# Nanobody variants against a bacterial polymerase beta nucleotidyltransferase domain-containing protein

The target was a bacterial polymerase beta nucleotidyltransferase domain-containing protein.

Target sequence: MTVKLEYKEQLILIIHKYLPMATIYLFGSRARGDHSSTSDIDLAVDAGAPIAFSLLLKILSEIDGSTIPMKVDVVDMNSASEAIKESIKREGIIWTK

Starting nanobody binder, numbered sequentially along its chain: QVKLQESGGGLVQPGGSLRLSCASSVPISRLSRSGWYRQAPGKQRELVAGITLRGRTLYADSVKGRFTISRDDAKNTVFLQMNSLTTEDTAVYYCNANIRELFGSLDYWGQGTQVTVSS

In silico complex, binder last:
């Protein structure tokens, strides 16, 4: 009900290329199960520290160059508001350990 | 060889606006990402704004709401619209682009254009 396995594997590979120890969470409508097939993929990434701005651009650029057809949003867990962090705690699905 | 040429820099009063252009010698549809960096005297070069192949934009906090990055594929050009300029925006502005090549990706840099904000 969440994300096609091929897309999940691509996204983990792209993010871990730049942030190999980062924990990745799925959140938003796909985590809640109230999504459509065209809904955005909402990811939160916890790298243990804020993600450098230029590195975030590299990650998003590689995702946008992929064959994944829907929009993928990436939230930096360590720069996010407390409201967003609480949402991820409540509804997030861990993709990596 | 990819060449990036900046233009549009100059002297402007605080509160003024400038539009920087970065012309590419190759179709910008080949750029996986492009962006504008700036370097003030005595400081490290910093990313100001970036844009991806799909048009996703990112901005440094210091310029959010004042600067807009865009791309025009027909003109092979990436733009930076800079509004509400302050003296803190004084720097050399560099265009950067990345192209995916057979053996990885390569970054290309323009020569830079000076932006000076002063009374």
């Amino acid at each position: 009900m969440t994300v096609k396995l091929e897309y999940k594997e691509q996204l983990i590979l792209i993010i871990h290329k730049y942030l190999p120890m980062a924990t990745i969470y799925l959140f938003g409508s796909r985590a809640r199960g109230d999504h459509s097939s065209t809904s955005d993929i909402d990811l939160a990434v916890d790298a243990g520290a804020p993600i450098a701005f230029s590195l975030l651009l590299k990650i998003l650029s590689e995702i946008d160059g992929s064959t994944i057809p829907m929009k993928v949003d990436v939230v930096d867990m360590n720069s996010a508001s407390e409201a967003i962090k609480e949402s991820i705690k409540r509804e997030g699905i861990i993709w990596t350990k | 060889q990819v060449k990036l040429q900046e233009s549009g820099g100059g002297l402007v009063q605080p509160g003024g606006s400038l539009r920087l252009s970065c012309a590419s010698s190759v179709p910008i549809s080949r750029l996986s990402r492009s962006g504008w960096y700036r370097q003030a005297p005595g400081k490290q070069r910093e990313l100001v704004a970036g844009i991806t192949l799909r048009g996703r934009t990112l901005y440094a906090d210091s310029v959010k709401g004042r600067f807009t990055i865009s791309r025009d594929d027909a003109k092979n050009t990436v733009f930076l619209q800079m509004n509400s300029l302050t003296t803190e925006d004084t720097a050399v502005y560099y265009c950067n682009a990345n192209i995916r090549e057979l053996f990885g990706s390569l970054d290309y840099w323009g020569q830079g254009t000076q932006v000076t904000v002063s009374s």

Every structure and binding outcome here was predicted by computation, and none was measured.

## Lysine in place of Thr52, valine in place of Arg54, aspartate in place of Leu58

The Lys52/Val54/Asp58 variant's predicted engagement with the target faded sharply, and the binder shifted pose. In the baseline, initially the starting design, these CDR2 residues had distinct jobs. Thr52 hydrogen-bonded to target Asp64, Arg54 to the backbone of target Asp64, Ser66 and Ile68, and Leu58 lay against target Phe53, Leu56, Leu57 and Leu60.

Afterwards Lys52 took over the backbone bonding, Val54 met only target Gly65, and Asp58 sat by target Thr38 and Pro69. A charge at position 58 probably suited the hydrophobic patch poorly. The baseline was kept.

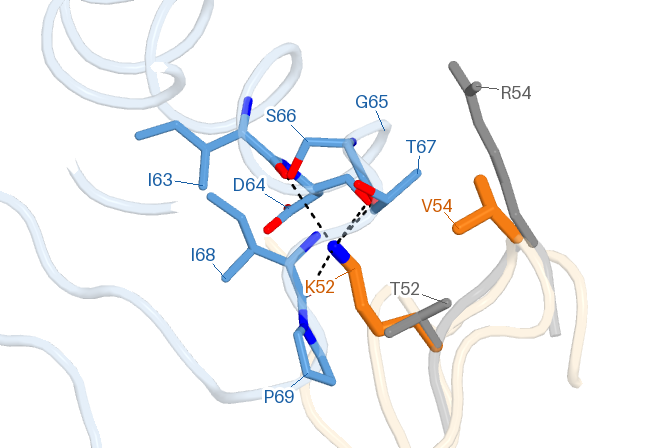
Lysine in place of Thr52 and valine in place of Arg54 near target Ile63 to Pro69, with the old binder laid onto the new pose, old side chains gray, new ones orange and target residues blue. Here and below, any dashes link polar atoms that lie close in one sampled model; the discussion ignores those that don't recur across predictions.

## Aspartate in place of Gly50, isoleucine in place of Leu58, histidine in place of Arg100

For Asp50/Ile58/His100, the predicted binding verdict was strongly unfavorable, and no reliable pose emerged. Gly50 in CDR2 had grazed target Leu57, so aspartate may have forced bulk and charge against a nonpolar surface. Arg100 in CDR3 had only brushed target Glu62 and Gly65. The mutations' effects could not be separated, and none was retained.

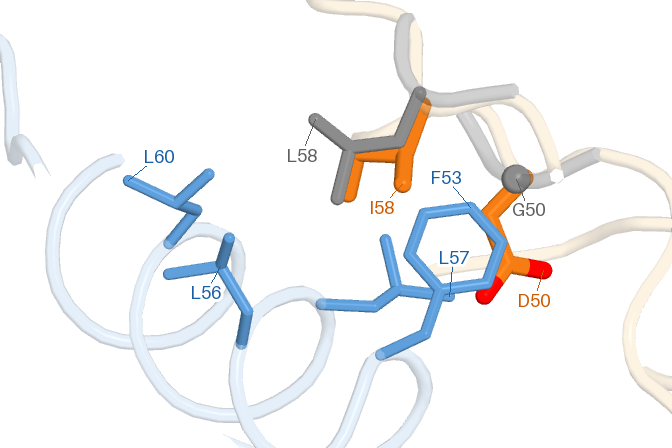
Isoleucine in place of Leu58 and aspartate in place of Gly50, laid onto the baseline pose near target Phe53, Leu56, Leu57 and Leu60.

## Valine in place of Gly50, tryptophan in place of Leu58, phenylalanine in place of Tyr59

The Val50/Trp58/Phe59 interface was predicted to bind far worse, with no dependable placement. Tyr59 in CDR2 had made only glancing contact with target Phe53. Valine and tryptophan both added volume where the baseline met target Leu57, so crowding was a plausible cause. The baseline stood.

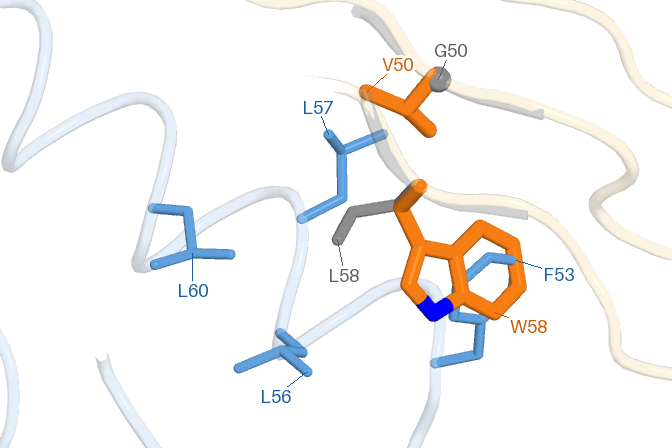
Tryptophan in place of Leu58 and valine in place of Gly50, laid onto the baseline pose near target Phe53, Leu56, Leu57 and Leu60.

## Aspartate in place of Ser32, glutamate in place of Arg54

The Asp32/Glu54 variant's modelled engagement fell steeply, leaving no credible pose. Ser32 in CDR1 had only skimmed target Ser61, whereas Arg54 had bonded to the backbone where the target helix gives way to a loop. Glutamate cannot donate those hydrogen bonds, and target Asp64 would probably repel it. Both mutations were dropped.

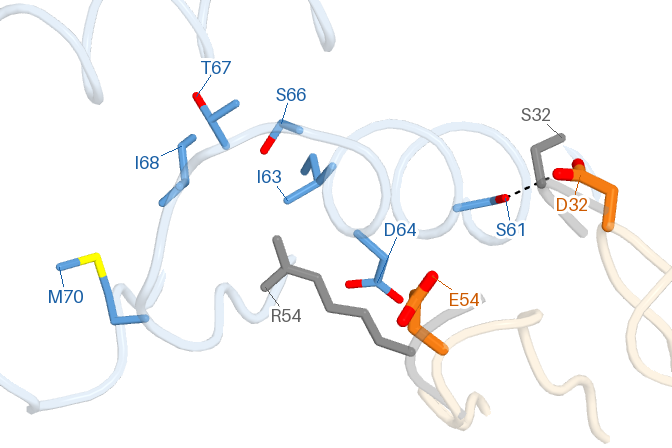
Glutamate in place of Arg54 and aspartate in place of Ser32, with target Ser61, Asp64, Ser66 and Ile68.

## Serine in place of Arg56, phenylalanine in place of Tyr59

The computed verdict on Ser56/Phe59 was strongly unfavorable, and the binder's position was uncertain. Arg56 in CDR2 had formed salt bridges with target Asp64 and Asp73, bonded to the backbone of target Val72 and rested on target Leu60. Serine has neither the charge nor the reach for this, making it a likelier cause than the peripheral Phe59. The baseline was unchanged.

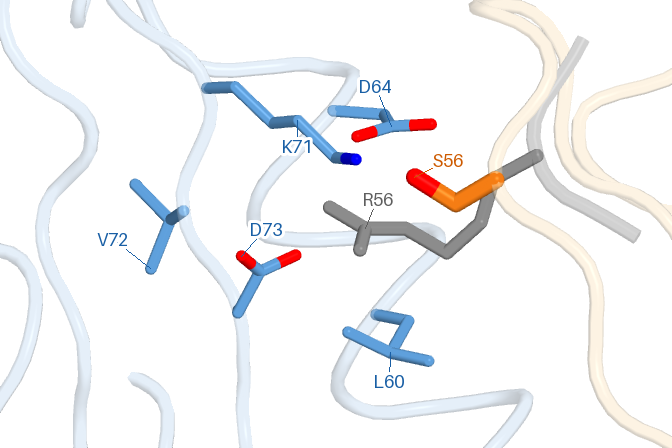
Serine in place of Arg56, with target Leu60, Asp64, Val72 and Asp73.

## Threonine in place of Ser32, leucine in place of Ile51, isoleucine in place of Leu58

The Thr32/Leu51/Ile58 interface was predicted to bind about as well as the baseline. Thr32 and Leu51 (CDR2) kept their predecessors' faint contacts with target Ser61 and Leu57, respectively. Ile58 held target Phe53 and Leu57 but lost Leu56 and Leu60. Binder Thr52 picked up target Leu60, perhaps compensating. These conservative mutations were tolerated but not adopted.

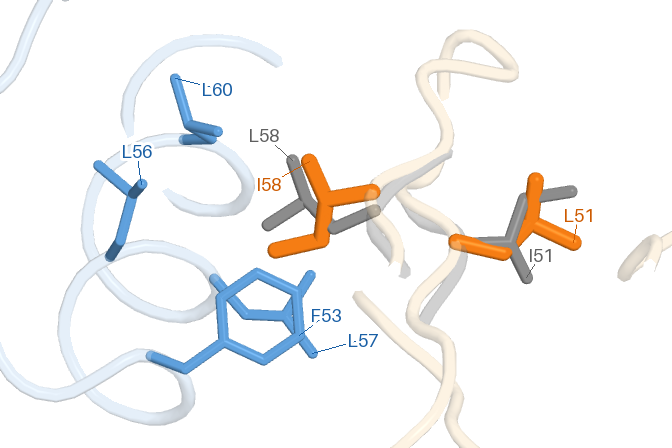
Isoleucine in place of Leu58 and leucine in place of Ile51, with target Phe53, Leu56, Leu57 and Leu60.

## Alanine in place of Ser32, valine in place of Ile51, phenylalanine in place of Leu58

The Ala32/Val51/Phe58 variant's engagement was predicted to fade. Ala32 still skimmed target Ser61, but Val51 lost its light touch on target Leu57. Phe58 met target Phe53, Leu57 and Leu60 while missing Leu56. A flat ring may have fitted this helical surface less well than leucine, though the other mutations could have contributed. The baseline remained.

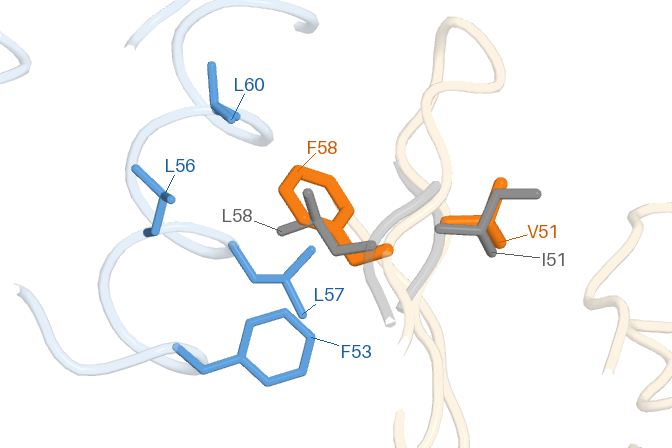
Phenylalanine in place of Leu58 and valine in place of Ile51, with target Phe53, Leu56, Leu57 and Leu60.

## Phenylalanine in place of Thr52, tryptophan in place of Arg54

The predicted verdict for Phe52/Trp54 was heavily unfavorable, with no trustworthy pose. Thr52 had fitted against target Ser61 and Asp64, and phenylalanine removed its hydrogen-bonding hydroxyl. Tryptophan could hardly reproduce arginine's spread of backbone bonds. Large rings seemed ill suited to this polar region, and neither was kept.

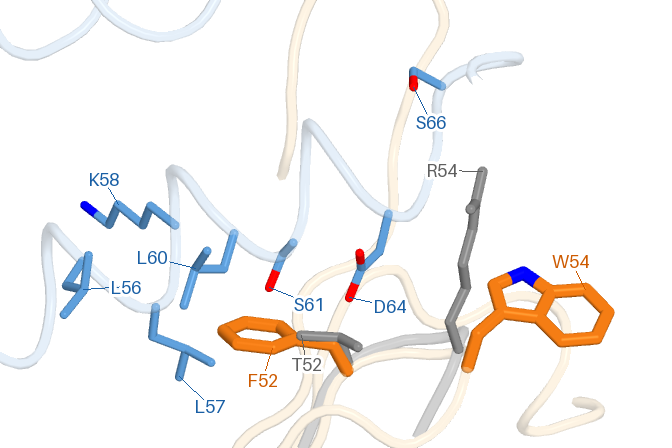
Tryptophan in place of Arg54 and phenylalanine in place of Thr52, laid onto the baseline pose near target Leu60, Ser61, Asp64 and Ser66.

## Tyrosine in place of Arg54, isoleucine in place of Arg100

The Tyr54/Ile100 interface was modelled as binding far worse and had no convincing pose. Arg100 had been marginal, so suspicion fell mainly on the lost bonds from Arg54 to the target backbone. Removing both arginines also reduced the positive charge facing an acidic stretch of the target. The baseline held.

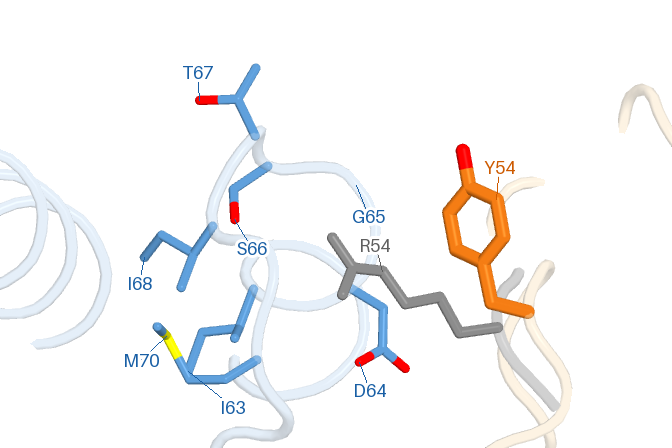
Tyrosine in place of Arg54, with target Asp64, Gly65, Ser66 and Ile68.

## Lysine in place of Arg54, asparagine in place of Arg56, aspartate in place of Leu58

The Lys54/Asn56/Asp58 variant's predicted engagement dropped drastically, and it could not be placed reliably. Lys54 preserved a positive charge, but Asn56 could not form salt bridges with target Asp64 and Asp73, and Asp58 replaced the leucine covering the hydrophobic patch. Whether lysine alone could substitute at position 54 stayed unknown. Nothing was carried forward.

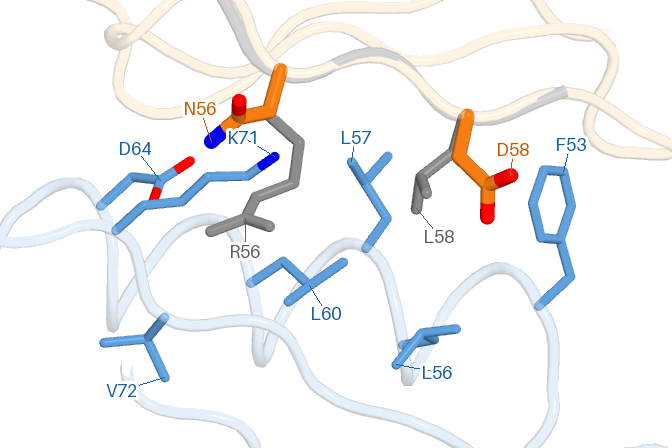
Aspartate in place of Leu58 and asparagine in place of Arg56, laid onto the baseline pose near target Phe53, Leu57, Leu60, Asp64 and Val72.

## Tyrosine in place of Arg33, isoleucine in place of Tyr59

For Tyr33/Ile59, the predicted binding verdict was favorable. Arg33 in CDR1 had lain against target Leu57, Lys58 and Ser61, with its positive charge close to that of Lys58. Tyr33 kept the packing without the like charge, and binder Ser32 gained a backbone hydrogen bond with target Ser61. Ile59, like the tyrosine before it, only grazed target Phe53.

Relief of repulsion was the likeliest explanation, although Tyr33 was not tested alone. Both mutations entered the baseline.

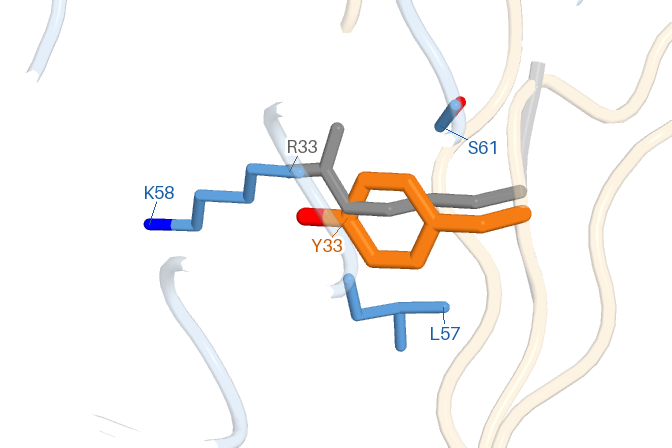
Tyrosine in place of Arg33, with target Leu57, Lys58 and Ser61.

## Tryptophan in place of Tyr33, isoleucine in place of Leu58

The Trp33/Ile58 interface was predicted to bind worse than the new baseline. Trp33 touched the same target residues as tyrosine, while Ile58 again lost target Leu56 and Leu60. That thinner packing may have mattered, but Ile58 had been tolerated in an earlier combination, so the larger ring could also have been responsible. Neither was adopted.

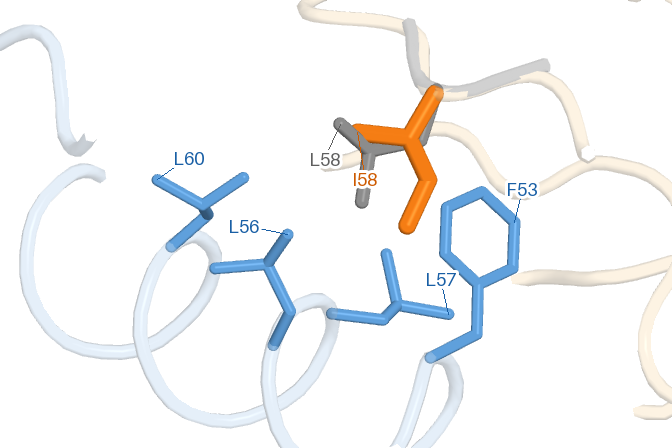
Isoleucine in place of Leu58, with target Phe53, Leu56, Leu57 and Leu60.

## Proline in place of Tyr33, threonine in place of Leu53

The Pro33/Thr53 variant's computed engagement weakened. Pro33 retained target Leu57 and Ser61 but no longer reached Lys58. Thr53 in CDR2 lost leucine's slight contact with target Asp64 and Gly65. Binder Ser32 hydrogen-bonded to target Ser61, and binder Arg100 gained a salt bridge with target Glu62 while nearing the like-charged Lys17. These changes apparently did not offset the lost packing, and the baseline stayed.

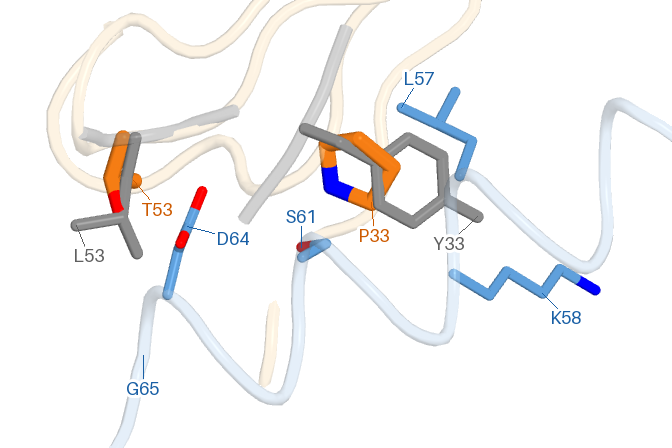
Proline in place of Tyr33 and threonine in place of Leu53, with target Leu57, Lys58, Ser61, Asp64 and Gly65.

## Asparagine in place of Tyr33, serine in place of Arg54, tryptophan in place of Arg100

The modelled verdict on Asn33/Ser54/Trp100 was unfavorable. Asn33 hydrogen-bonded to target Ser61 but gave up target Lys58. Ser54 bonded to target Asp64 without reaching the loop beyond it. Binder Ser32 lost its backbone bond, and binder Thr52 its packing on target Asp64.

CDR3 made new contacts: Trp100 with target Glu62, Asn98 with target Lys58, and Glu101 and Gly104 through backbone bonds with target Lys17. These may have softened the loss of Arg54, but the variant was set aside.

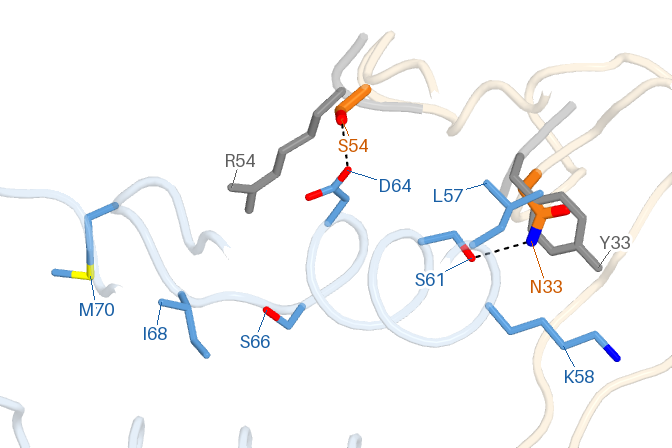
Asparagine in place of Tyr33 and serine in place of Arg54, with target Leu57, Lys58, Ser61, Asp64, Ser66 and Ile68.

## Asparagine in place of Tyr33, leucine in place of Arg56

The Asn33/Leu56 interface was predicted to bind far worse. Asn33 behaved as before, and the Ser32 backbone bond vanished again. Leu56 touched only target Lys71, abandoning the salt bridges to target Asp64 and Asp73 and the bond to target Val72. Binder Arg54 gained a salt bridge with target Asp64 and binder Thr52 reached target Leu60, evidently without making up the loss. The result again pointed to Arg56 as an anchor, and the baseline was retained.

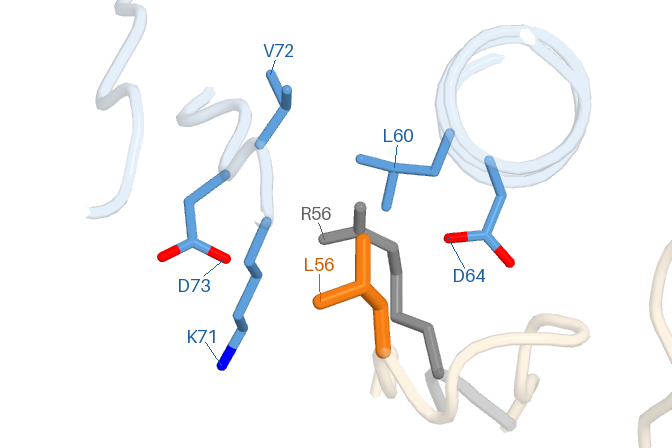
Leucine in place of Arg56, with target Leu60, Asp64, Lys71, Val72 and Asp73.

## Leucine in place of Ser32, isoleucine in place of Leu53, isoleucine in place of Glu101

The Leu32/Ile53/Ile101 variant's engagement was predicted to intensify. Leu32 packed against target Ser61 where serine had made a backbone hydrogen bond, and Ile53 turned a glancing contact into packing on target Asp64. Position 101 in CDR3 made no stable contact before or after, but neighboring Arg100 gained a bond to the backbone of target Gly65. A closer fit at the interface's rim may have helped, though no single mutation could be credited. All three joined the baseline.

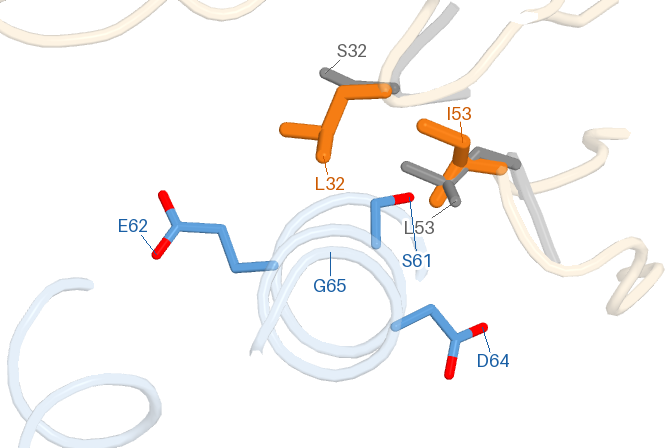
Leucine in place of Ser32 and isoleucine in place of Leu53, with target Ser61, Glu62, Asp64 and Gly65.

## Aspartate in place of Thr52, glycine in place of Leu58

The predicted verdict for Asp52/Gly58 was strongly unfavorable, and no pose was reliable. Aspartate put a negative charge where threonine had bonded to target Asp64, and glycine removed the side chain covering the hydrophobic patch. Either could have undone the interface, and both were discarded.

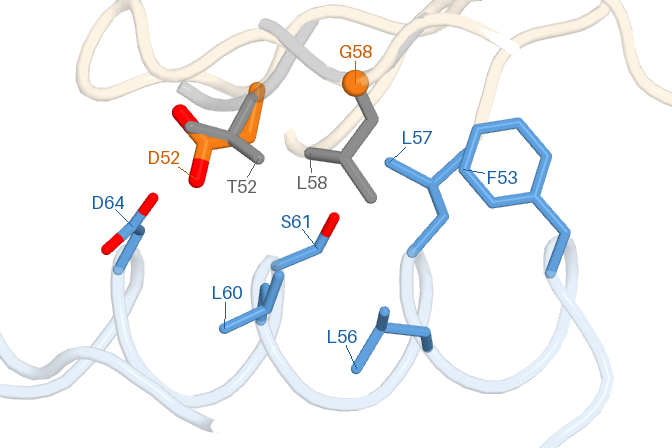
Glycine in place of Leu58 and aspartate in place of Thr52, laid onto the baseline pose near target Phe53, Leu57, Leu60, Ser61 and Asp64.

## Valine in place of Ser34, arginine in place of Ile99

The Val34/Arg99 interface was predicted to bind better. Neither position 34 in CDR1 nor position 99 in CDR3 touched the target consistently, before or after, so the contacts did not explain the gain. An effect on loop shape was possible but unproven. Both mutations were carried into the baseline.

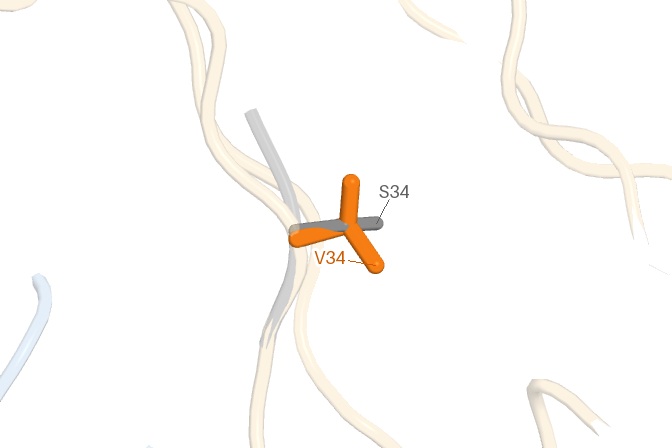
Valine in place of Ser34, with no target residue close enough to draw.

## Phenylalanine in place of Arg54, phenylalanine in place of Leu58

The Phe54/Phe58 variant's modelled engagement faded sharply. Phe58 this time kept all of leucine's target partners. Phe54 still lay against target Asp64 but lost the bonds to the backbone of target Asp64, Ser66 and Ile68. That loss was the more probable cause, although Phe58 had also appeared in an earlier weaker variant. The baseline stood.

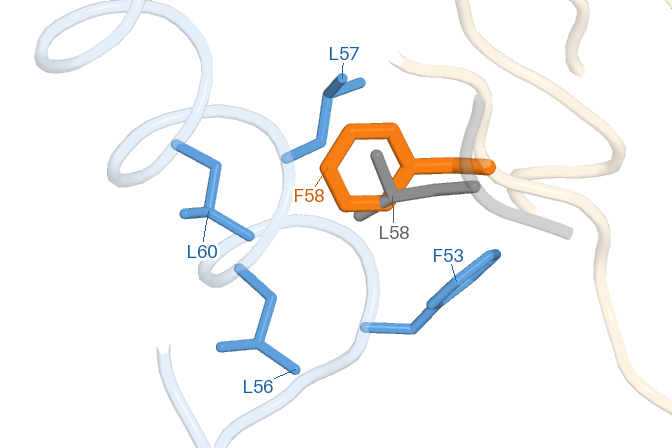
Phenylalanine in place of Leu58, with target Phe53, Leu56, Leu57 and Leu60.

## The final design

The best design was the Val34/Arg99 variant, which also carried Leu32, Tyr33, Ile53, Ile59 and Ile101. Its interface was modelled with confidence, and it was predicted to bind far better than the start.

Final sequence: QVKLQESGGGLVQPGGSLRLSCASSVPISRLLYVGWYRQAPGKQRELVAGITIRGRTLIADSVKGRFTISRDDAKNTVFLQMNSLTTEDTAVYYCNANRRILFGSLDYWGQGTQVTVSS

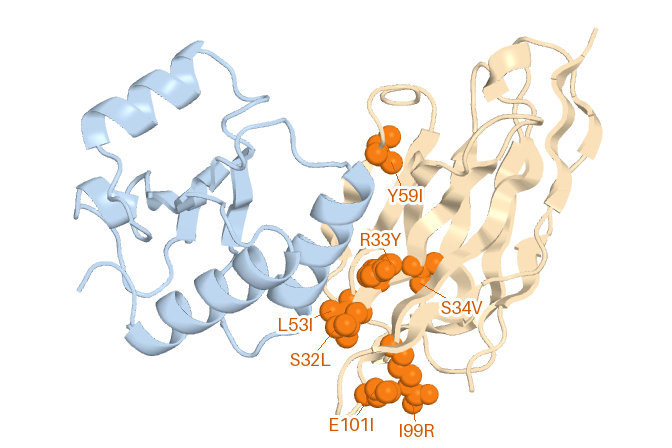
The whole final complex, with the target pale blue, the binder pale orange and side chains that differ from the start as orange spheres.

## What the predictions favored for this target

The predictions favored hydrophobic cover for the helical patch of target Phe53, Leu56, Leu57 and Leu60. Binder Leu58 supplied it, supported by framework Leu47 and Ala60. Isoleucine at position 58 was tolerated in one combination, whereas variants with aspartate, glycine or an aromatic ring there fared worse, as did those replacing nearby Gly50.

Around target Asp64, they favored hydrogen-bond donors and positive charge: a small Thr52, Arg54 reaching the backbone at the helix's end, and Arg56 bridging to target Asp73. Every variant that replaced one of these was predicted to bind worse, though always alongside other mutations. Acidic or bulky aromatic replacements here looked best avoided.

The gains came with this core intact. The predictions favored an uncharged tyrosine at binder position 33 beside target Lys58 and, more tentatively, aliphatic side chains at binder positions 32 and 53. They also favored Val34 with Arg99, for reasons the contacts did not reveal.